# A nanobody and its target, swap by swap

Our starting design was a nanobody that sat with its CDR2 and CDR3 loops against the target, a PFL_4695 family integrating conjugative element protein from Pseudomonas borbori.

The nanobody: QVQLQESGGGLVQAGGSLRLSCVASGRTSSSALMVWFRQAPGKERKFVAAIYDEGTQLAESVKGRFTISRDNAKNTVHLQMNSLKPEDTAVYYCHSRNLLDGNEYWGKGTQVTVSS

The target: MLPVSSALLSPGNIAPRALNMPGLRPFFLLGGDPRSLSWLRENAARLRAMGAVGLAVEVADSEALSRIRATAPDLVIVPVNGDDIAARLRISHYPVLVTATRLDQ

Backbone model:
């Protein structure tokens, strides 16, 4: 439920990184911060085309969640603590797109 | 291998309620995204609700009327449908998608019919 926080994640830059995770279906991590919202706005069509699911990993309240969802209303975006995924994939920042072959910002 | 079984569908008058259940059996994972879709005759399958861990999203057309929840002890996801309308008539499908390994599964669907 809200609020959602992720202790291992913060807004920031990520160097692109190759992955080898065959079968992984695309998903992305973001928060309610301005960097995440600008990124989502710029990437919504790409994310939709690949069928990516969004994880909102830092969300203060229902109004912040509504702002995130309104930015890309055709996408599924659920609020969730992202620390387990961050640890498994060695990710420390959002926004980030995760695919079978790469981490990409 | 995961098998999904929906239940709880049926015929109900407009304004009534139904509670759908989706039971996952076999090798299950708490990191699965669980989704309800519905498909009316001759129409495309449409998103209804999703749950991942405790995070949820509802389609705009069902907000305020439907609720999605999970009982992890029983590997079950529920869709509580209140204030049903004839427009909610459809086959409701449960879908499971593991984000990290790409495994996904579909149930066979349960019919919901809402009469006016």

Residue numbers ran sequentially along each chain, with no antibody numbering scheme. In CDR2, Tyr52 lay on a hydrophobic patch, while Thr56 and Gln57 hydrogen-bonded to target Arg69 and Ile77, respectively. In CDR3, Leu99 and Leu100 met target Phe27, and Arg97 and Glu104 met target Arg25. Elsewhere, Leu33 rested on target Val53 and framework Phe47 on target Val76.

Every structure and outcome here came from computation, not experiment. Each mutant was compared with the baseline, the best design up to that point.

## 1. Arg97→Tyr

Binder Arg97 lay against target Arg25, despite their like charges, and hydrogen-bonded to the backbone of target Pro26 and Gly51. The mutant roughly matched the baseline in predicted binding and was not kept. Tyrosine still touched Arg25 but lost both bonds. A new backbone bond from binder Leu99 to Arg25, along with relief of the repulsion, may have compensated.

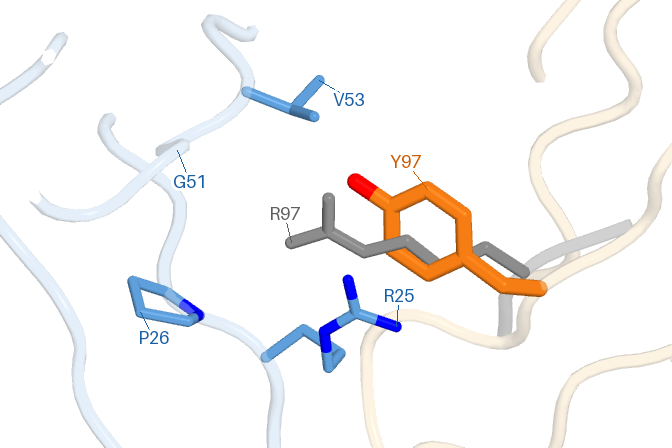
Arg97→Tyr, with the old side chain gray, the new one orange, and target Arg25, Pro26, Gly51 and Val53 blue. In every panel, a dashed line is a polar contact in that particular model; some don't hold up in repeat predictions, and the text doesn't count them.

## 2. Glu104→Leu

In CDR3, Glu104 formed a salt bridge with target Arg25. The prediction for leucine here: unfavorable. It leaned on Arg25 without pairing with its charge, and the pose shifted, pulling binder Tyr52 off target Leu55 and Val80. The acid probably helped balance the two neighboring arginines.

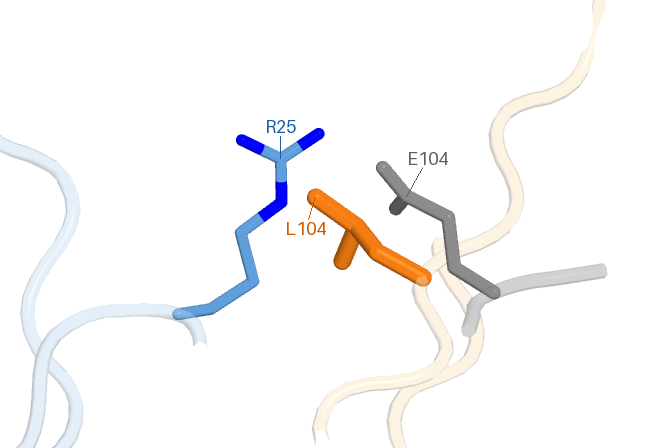
Glu104→Leu beside target Arg25.

## 3. Asp53→Asn

Over in CDR2, Asp53 rested on target Val80. Once asparagine was introduced, the binder was predicted to be neither tighter nor weaker, so the baseline stood. The Val80 contact survived, while binder Arg97 gained a bond to the target backbone and Leu100 left target Phe27. The negative charge apparently contributed little.

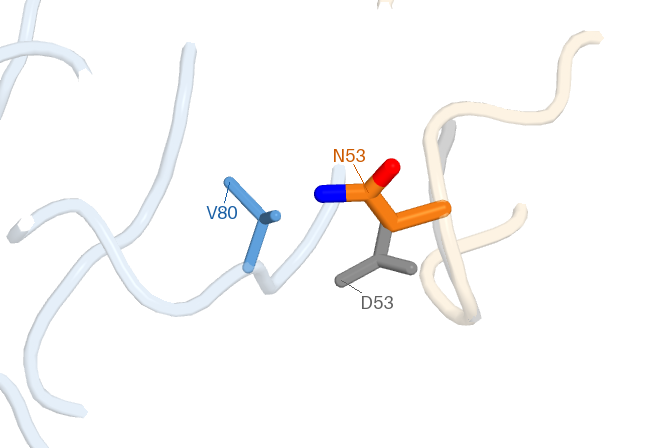
Asp53→Asn next to target Val80.

## 4. Tyr52→Phe

Binder Tyr52 covered target Leu55, Val78 and Val80. Our quick read on removing its hydroxyl: it seemed to help predicted binding, and this mutant became the baseline. Phenylalanine held those contacts and added target Ile85. A hydroxyl is costly to bury without a partner, so the plain ring probably suited this greasy patch better.

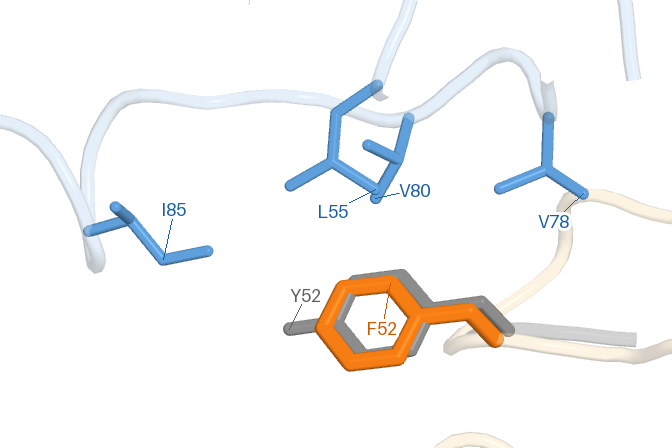
Tyr52→Phe among target Leu55, Val78, Val80 and Ile85.

## 5. Leu58→Tyr

Leu58, in CDR2, had no lasting contact with the target. With tyrosine there, predicted engagement waned. The new ring found no steady partner either, so the contacts did not explain the loss.

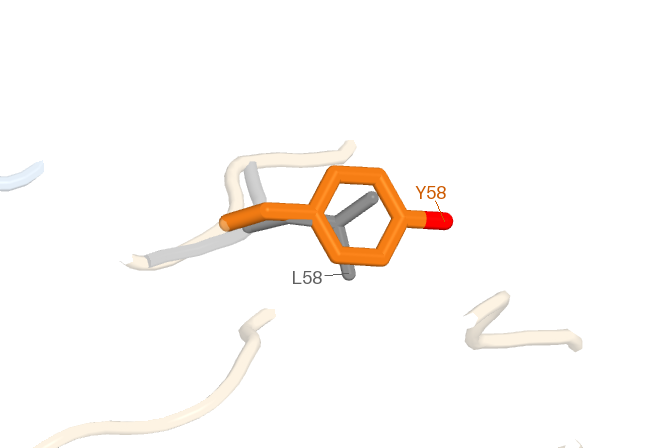
Leu58→Tyr, with no target residue near enough to draw.

## 6. Phe52→Asp, Asp53→Gln and Gly55→Asn

Within CDR2, Phe52 sat on the hydrophobic patch, Asp53 touched target Val80, and Gly55 grazed target Val78 and Pro79. Next to the baseline, this mutant was predicted to bind worse.

In a shifted pose, Asp52 only skimmed the target and Gln53 had no stable partner, although Asn55 hydrogen-bonded to target Arg69 and lay on Pro79. Trading a ring for a charge was a plausible cause, but the swaps could not be separated.

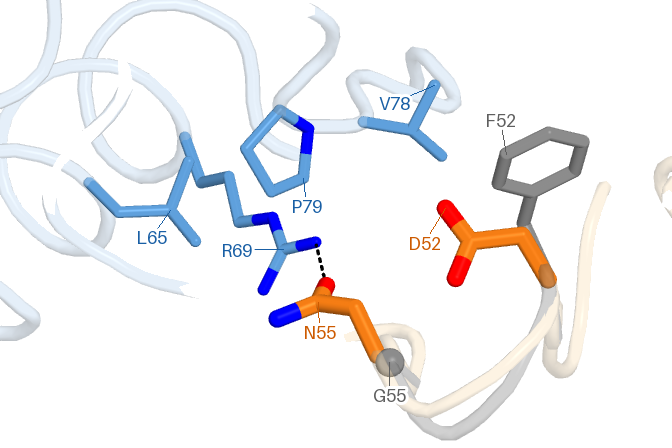
Phe52→Asp and Gly55→Asn near target Leu65, Arg69, Val78 and Pro79, with the old binder laid onto the new pose.

## 7. Gly55→Arg

Binder Gly55, with no side chain, only brushed target Val78 and Pro79. The arginine mutant underperformed the baseline by a wide predicted margin. Arg55 reached target Met1 and Pro79 and bonded to the latter's backbone, but binder Phe52, Asp53 and Leu99 lost target Leu55, Val80 and Phe27, respectively. The added bulk seemed to buy peripheral contacts at the expense of central ones.

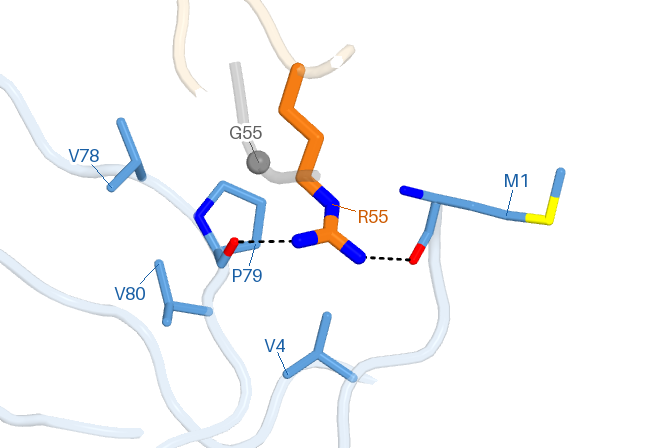
Gly55→Arg with target Met1, Val4, Val78, Pro79 and Val80.

## 8. Asp101→Gly

Asp101, in CDR3, skimmed the target loop at Pro22, Gly23 and Leu24. The computed verdict on glycine: unfavorable. It made no consistent contact, though binder Leu100 picked up target Leu89. Glycine may have loosened CDR3, but the contacts offered no clear explanation.

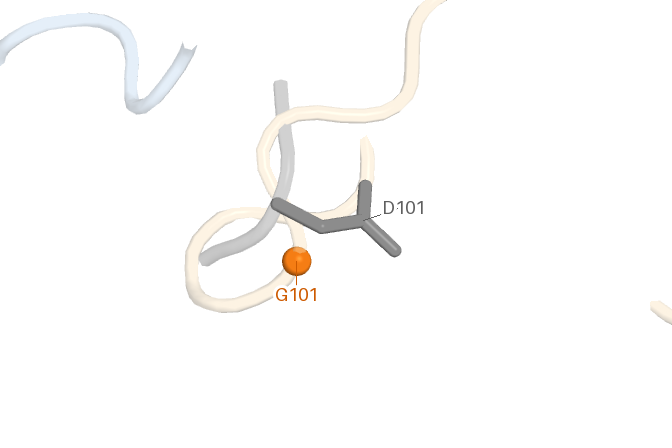
Asp101→Gly, with no target residue within drawing range.

## 9. Phe52→Arg

Binder Phe52 lay against target Leu55, Val78, Val80 and Ile85. Once arginine replaced it, the nanobody became a far weaker binder in the prediction. It could not be placed reliably, leaving no new contacts to read. Presumably these nonpolar residues could not repay the cost of stripping water from a charge.

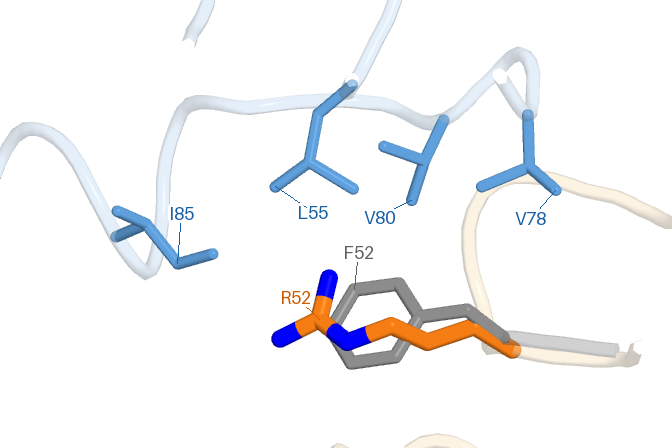
Phe52→Arg laid onto the earlier pose, with target Leu55, Val78, Val80 and Ile85.

## 10. Ser31→Leu, Asp53→Arg and Gly102→Ser

Here each CDR changed. Ser31 had grazed target Arg88, Asp53 had rested on target Val80, and Gly102 had brushed target Gly23, Leu24 and Arg25. At a glance, the trio seemed to help predicted binding, and all three were carried forward.

Leu31 settled against Arg88 and Ser102 against Gly23. Arg53 kept Val80 and formed a salt bridge with target Asp84, while binder Leu99 gained target Ile85. Both charge pairing and closer packing may have helped, and no single swap could take the credit.

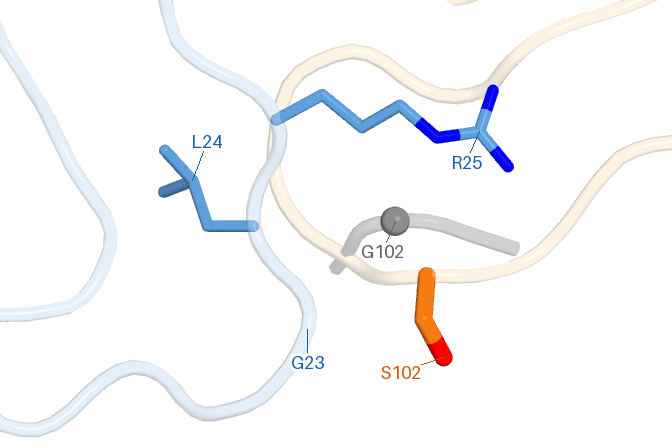
Gly102→Ser beside target Gly23, Leu24 and Arg25.

## 11. Leu99→Ile

Leu99, in CDR3, touched target Phe27 and Ile85. With isoleucine, predicted engagement intensified, giving us a new baseline. Ile99 itself kept only Phe27, but binder Leu100 now reached Ile85, as did Leu31, which left target Arg88. Binder Glu54 also gained a backbone bond to target Met1. Moving the side chain's branch toward the backbone may have let its neighbors seat better.

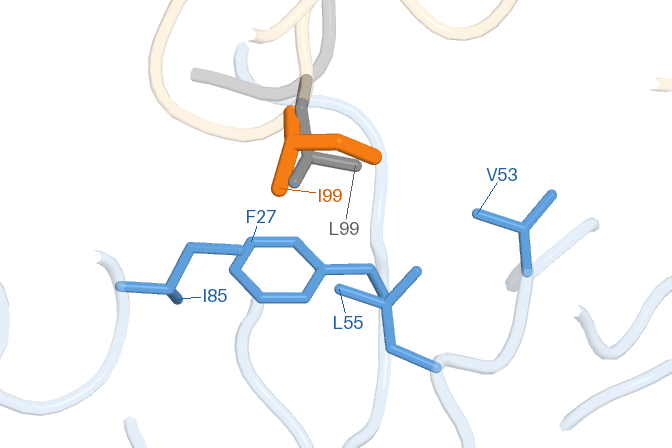
Leu99→Ile among target Phe27, Val53, Leu55 and Ile85.

## 12. Gly55→Val

Binder Gly55 still made only glancing contact with target Val78 and Pro79. Compared with the baseline, the valine mutant was expected to bind worse. Val55 pressed on Pro79 and framework Glu44 formed a salt bridge with target Arg48, but binder Phe52 lost target Leu55 and Ile85, and Leu31 also lost Ile85. As with arginine, a side chain here appeared to unseat the nearby ring.

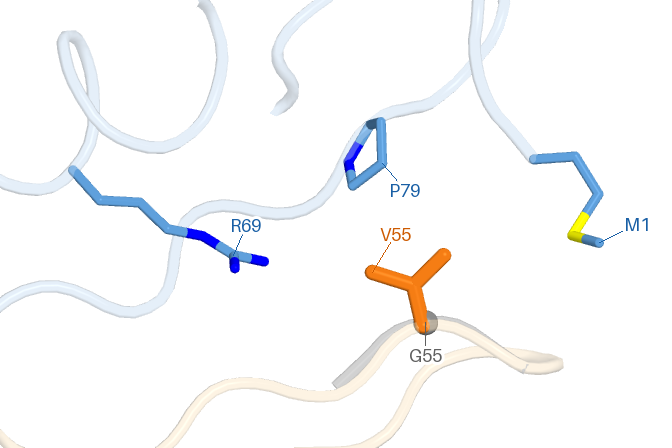
Gly55→Val near target Met1, Arg69 and Pro79, with the old binder superimposed on the new pose.

## 13. Leu100→Lys

Leu100, in CDR3, nestled between Phe27 on a target strand and Ile85, Arg88 and Leu89 on a target helix. The lysine mutant fell far short of the baseline in predicted binding. No trustworthy pose emerged, but a positive charge would likely be unwelcome among hydrophobic residues and beside an arginine.

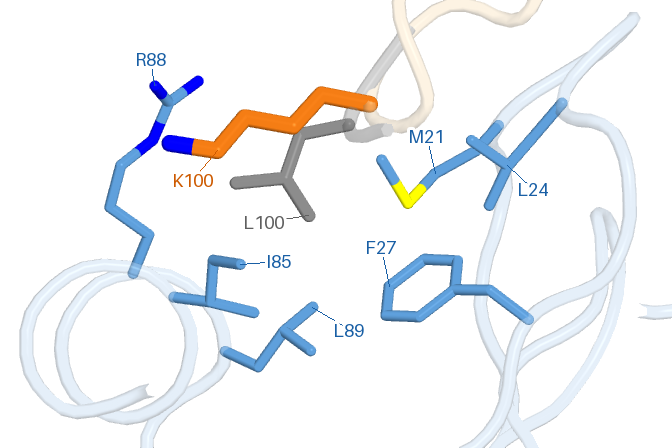
Leu100→Lys laid onto the earlier pose, with target Met21, Leu24, Phe27, Ile85, Arg88 and Leu89.

## 14. Arg97→Tyr

In the current baseline, Arg97 hydrogen-bonded to the backbone of target Arg25, Pro26 and Gly51 and lay against Arg25 and Val53. The prediction for tyrosine this time: strongly unfavorable. The ring preserved the packing but none of those bonds.

The same swap had been neutral in the starting design. Now arginine had more bonding to lose, and no replacement bond appeared at binder position 99, which may explain the difference.

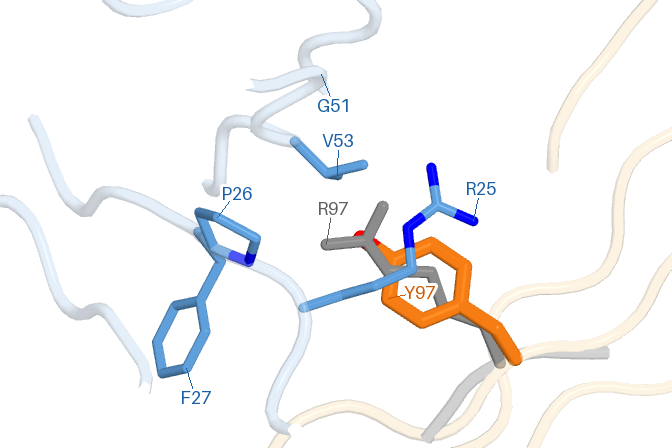
Arg97→Tyr with target Arg25, Pro26, Phe27, Gly51 and Val53.

## 15. Phe52→Gly

The ring of binder Phe52 spanned target Leu55, Val78, Val80 and Ile85. Once it was removed, modelled binding became much weaker. Glycine held on to nothing, the pose moved, and binder Arg53 lost both Val80 and its salt bridge to target Asp84. The ring probably anchored the surrounding loop.

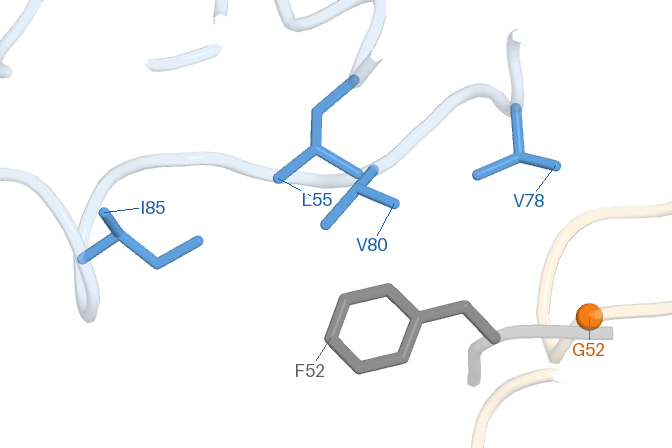
Phe52→Gly facing target Leu55, Val78, Val80 and Ile85.

## 16. Thr56→Val, His95→Pro and Asp101→Tyr

Binder Thr56 bonded through its backbone to target Arg69, while in CDR3, His95 and Asp101 lightly touched target Arg25 and Leu24, respectively. In brief, the combination seemed to hurt predicted binding badly.

Val56 lost the bond, Pro95 made no lasting contact, and Tyr101 merely grazed Leu24. Binder Glu54 also lost its bond to target Met1. Proline might have distorted the base of CDR3, though its effect was not isolated.

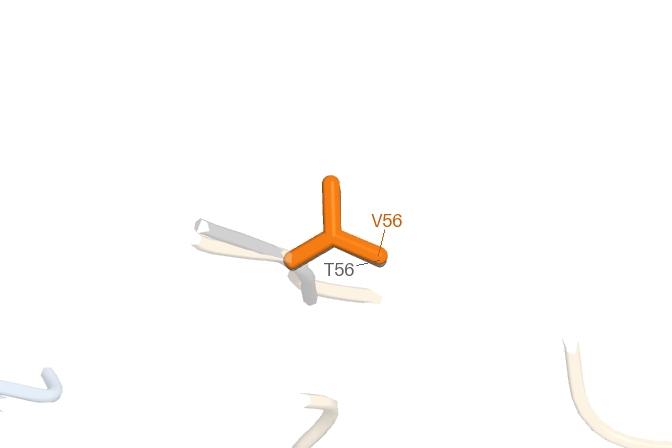
Thr56→Val, with the old binder laid onto the new pose and no target residue close enough to show.

## 17. Phe52→Trp, Leu100→Thr and Ser102→Gly

Binder Phe52 and Leu100 occupied their hydrophobic sites, and Ser102 rested on target Gly23. Predicted engagement by this mutant waned sharply.

In an altered pose, Trp52 touched target Val78, Pro79 and Val80 but missed Leu55 and Ile85. Thr100 retained only target Phe27 and Ile85, Gly102 scarcely reached the target, and binder Arg53 lost its salt bridge. An oversized ring and a shorter, more polar residue at 100 may both have cost something, but the blame could not be divided.

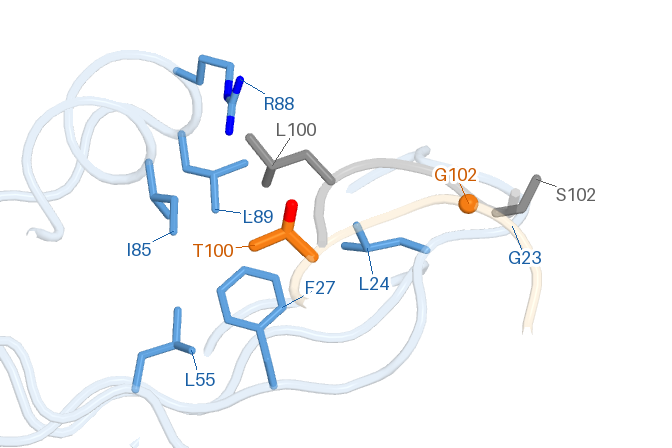
Leu100→Thr and Ser102→Gly with target Gly23, Leu24, Phe27, Leu55, Ile85, Arg88 and Leu89.

## 18. Arg97→Lys

This swap preserved the charge of binder Arg97, which bonded to the backbone of target Arg25, Pro26 and Gly51. Next to the baseline, the mutant was predicted to bind far worse. Lysine still lay on Arg25 but lost those bonds and the contact with target Val53. What mattered was probably arginine's flat guanidinium group, which can donate hydrogen bonds in several directions.

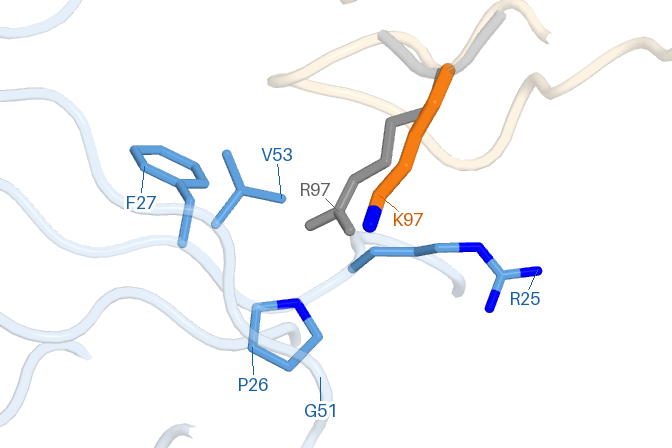
Arg97→Lys amid target Arg25, Pro26, Phe27, Gly51 and Val53.

## What the target wanted

The best design was mutant 11, carrying Ser31→Leu, Tyr52→Phe, Asp53→Arg, Leu99→Ile and Gly102→Ser. It was predicted to bind far better than the start, with a confidently modelled interface.

Its sequence: QVQLQESGGGLVQAGGSLRLSCVASGRTSSLALMVWFRQAPGKERKFVAAIFREGTQLAESVKGRFTISRDNAKNTVHLQMNSLKPEDTAVYYCHSRNILDSNEYWGKGTQVTVSS

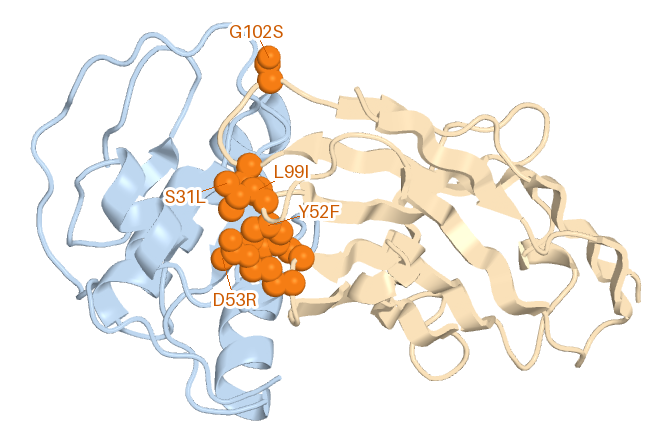
The whole final complex, with the target pale blue, the binder pale orange, and side chains that differ from the start as orange spheres.

The predictions favored two hydrophobic anchors on the binder: phenylalanine at 52, against target Leu55, Val78, Val80 and Ile85, and leucine at 100, between target Phe27 and the helix, with isoleucine beside it at 99. They also favored arginine at 97 to bond with the target backbone, and glutamate at 104 to pair with target Arg25. Binder Leu31, Arg53 and Ser102 were favored as a group, adding packing and a salt bridge to target Asp84.

They went against charge at either anchor, loss of the ring at 52, tyrosine or lysine at 97 in the refined interface, and larger residues in place of Gly55. For less clear reasons, they also preferred leaving Leu58 and Asp101 alone. Above all, they favored keeping the hydrophobic core seated, since new contacts at the rim repeatedly failed to make up for disturbing it.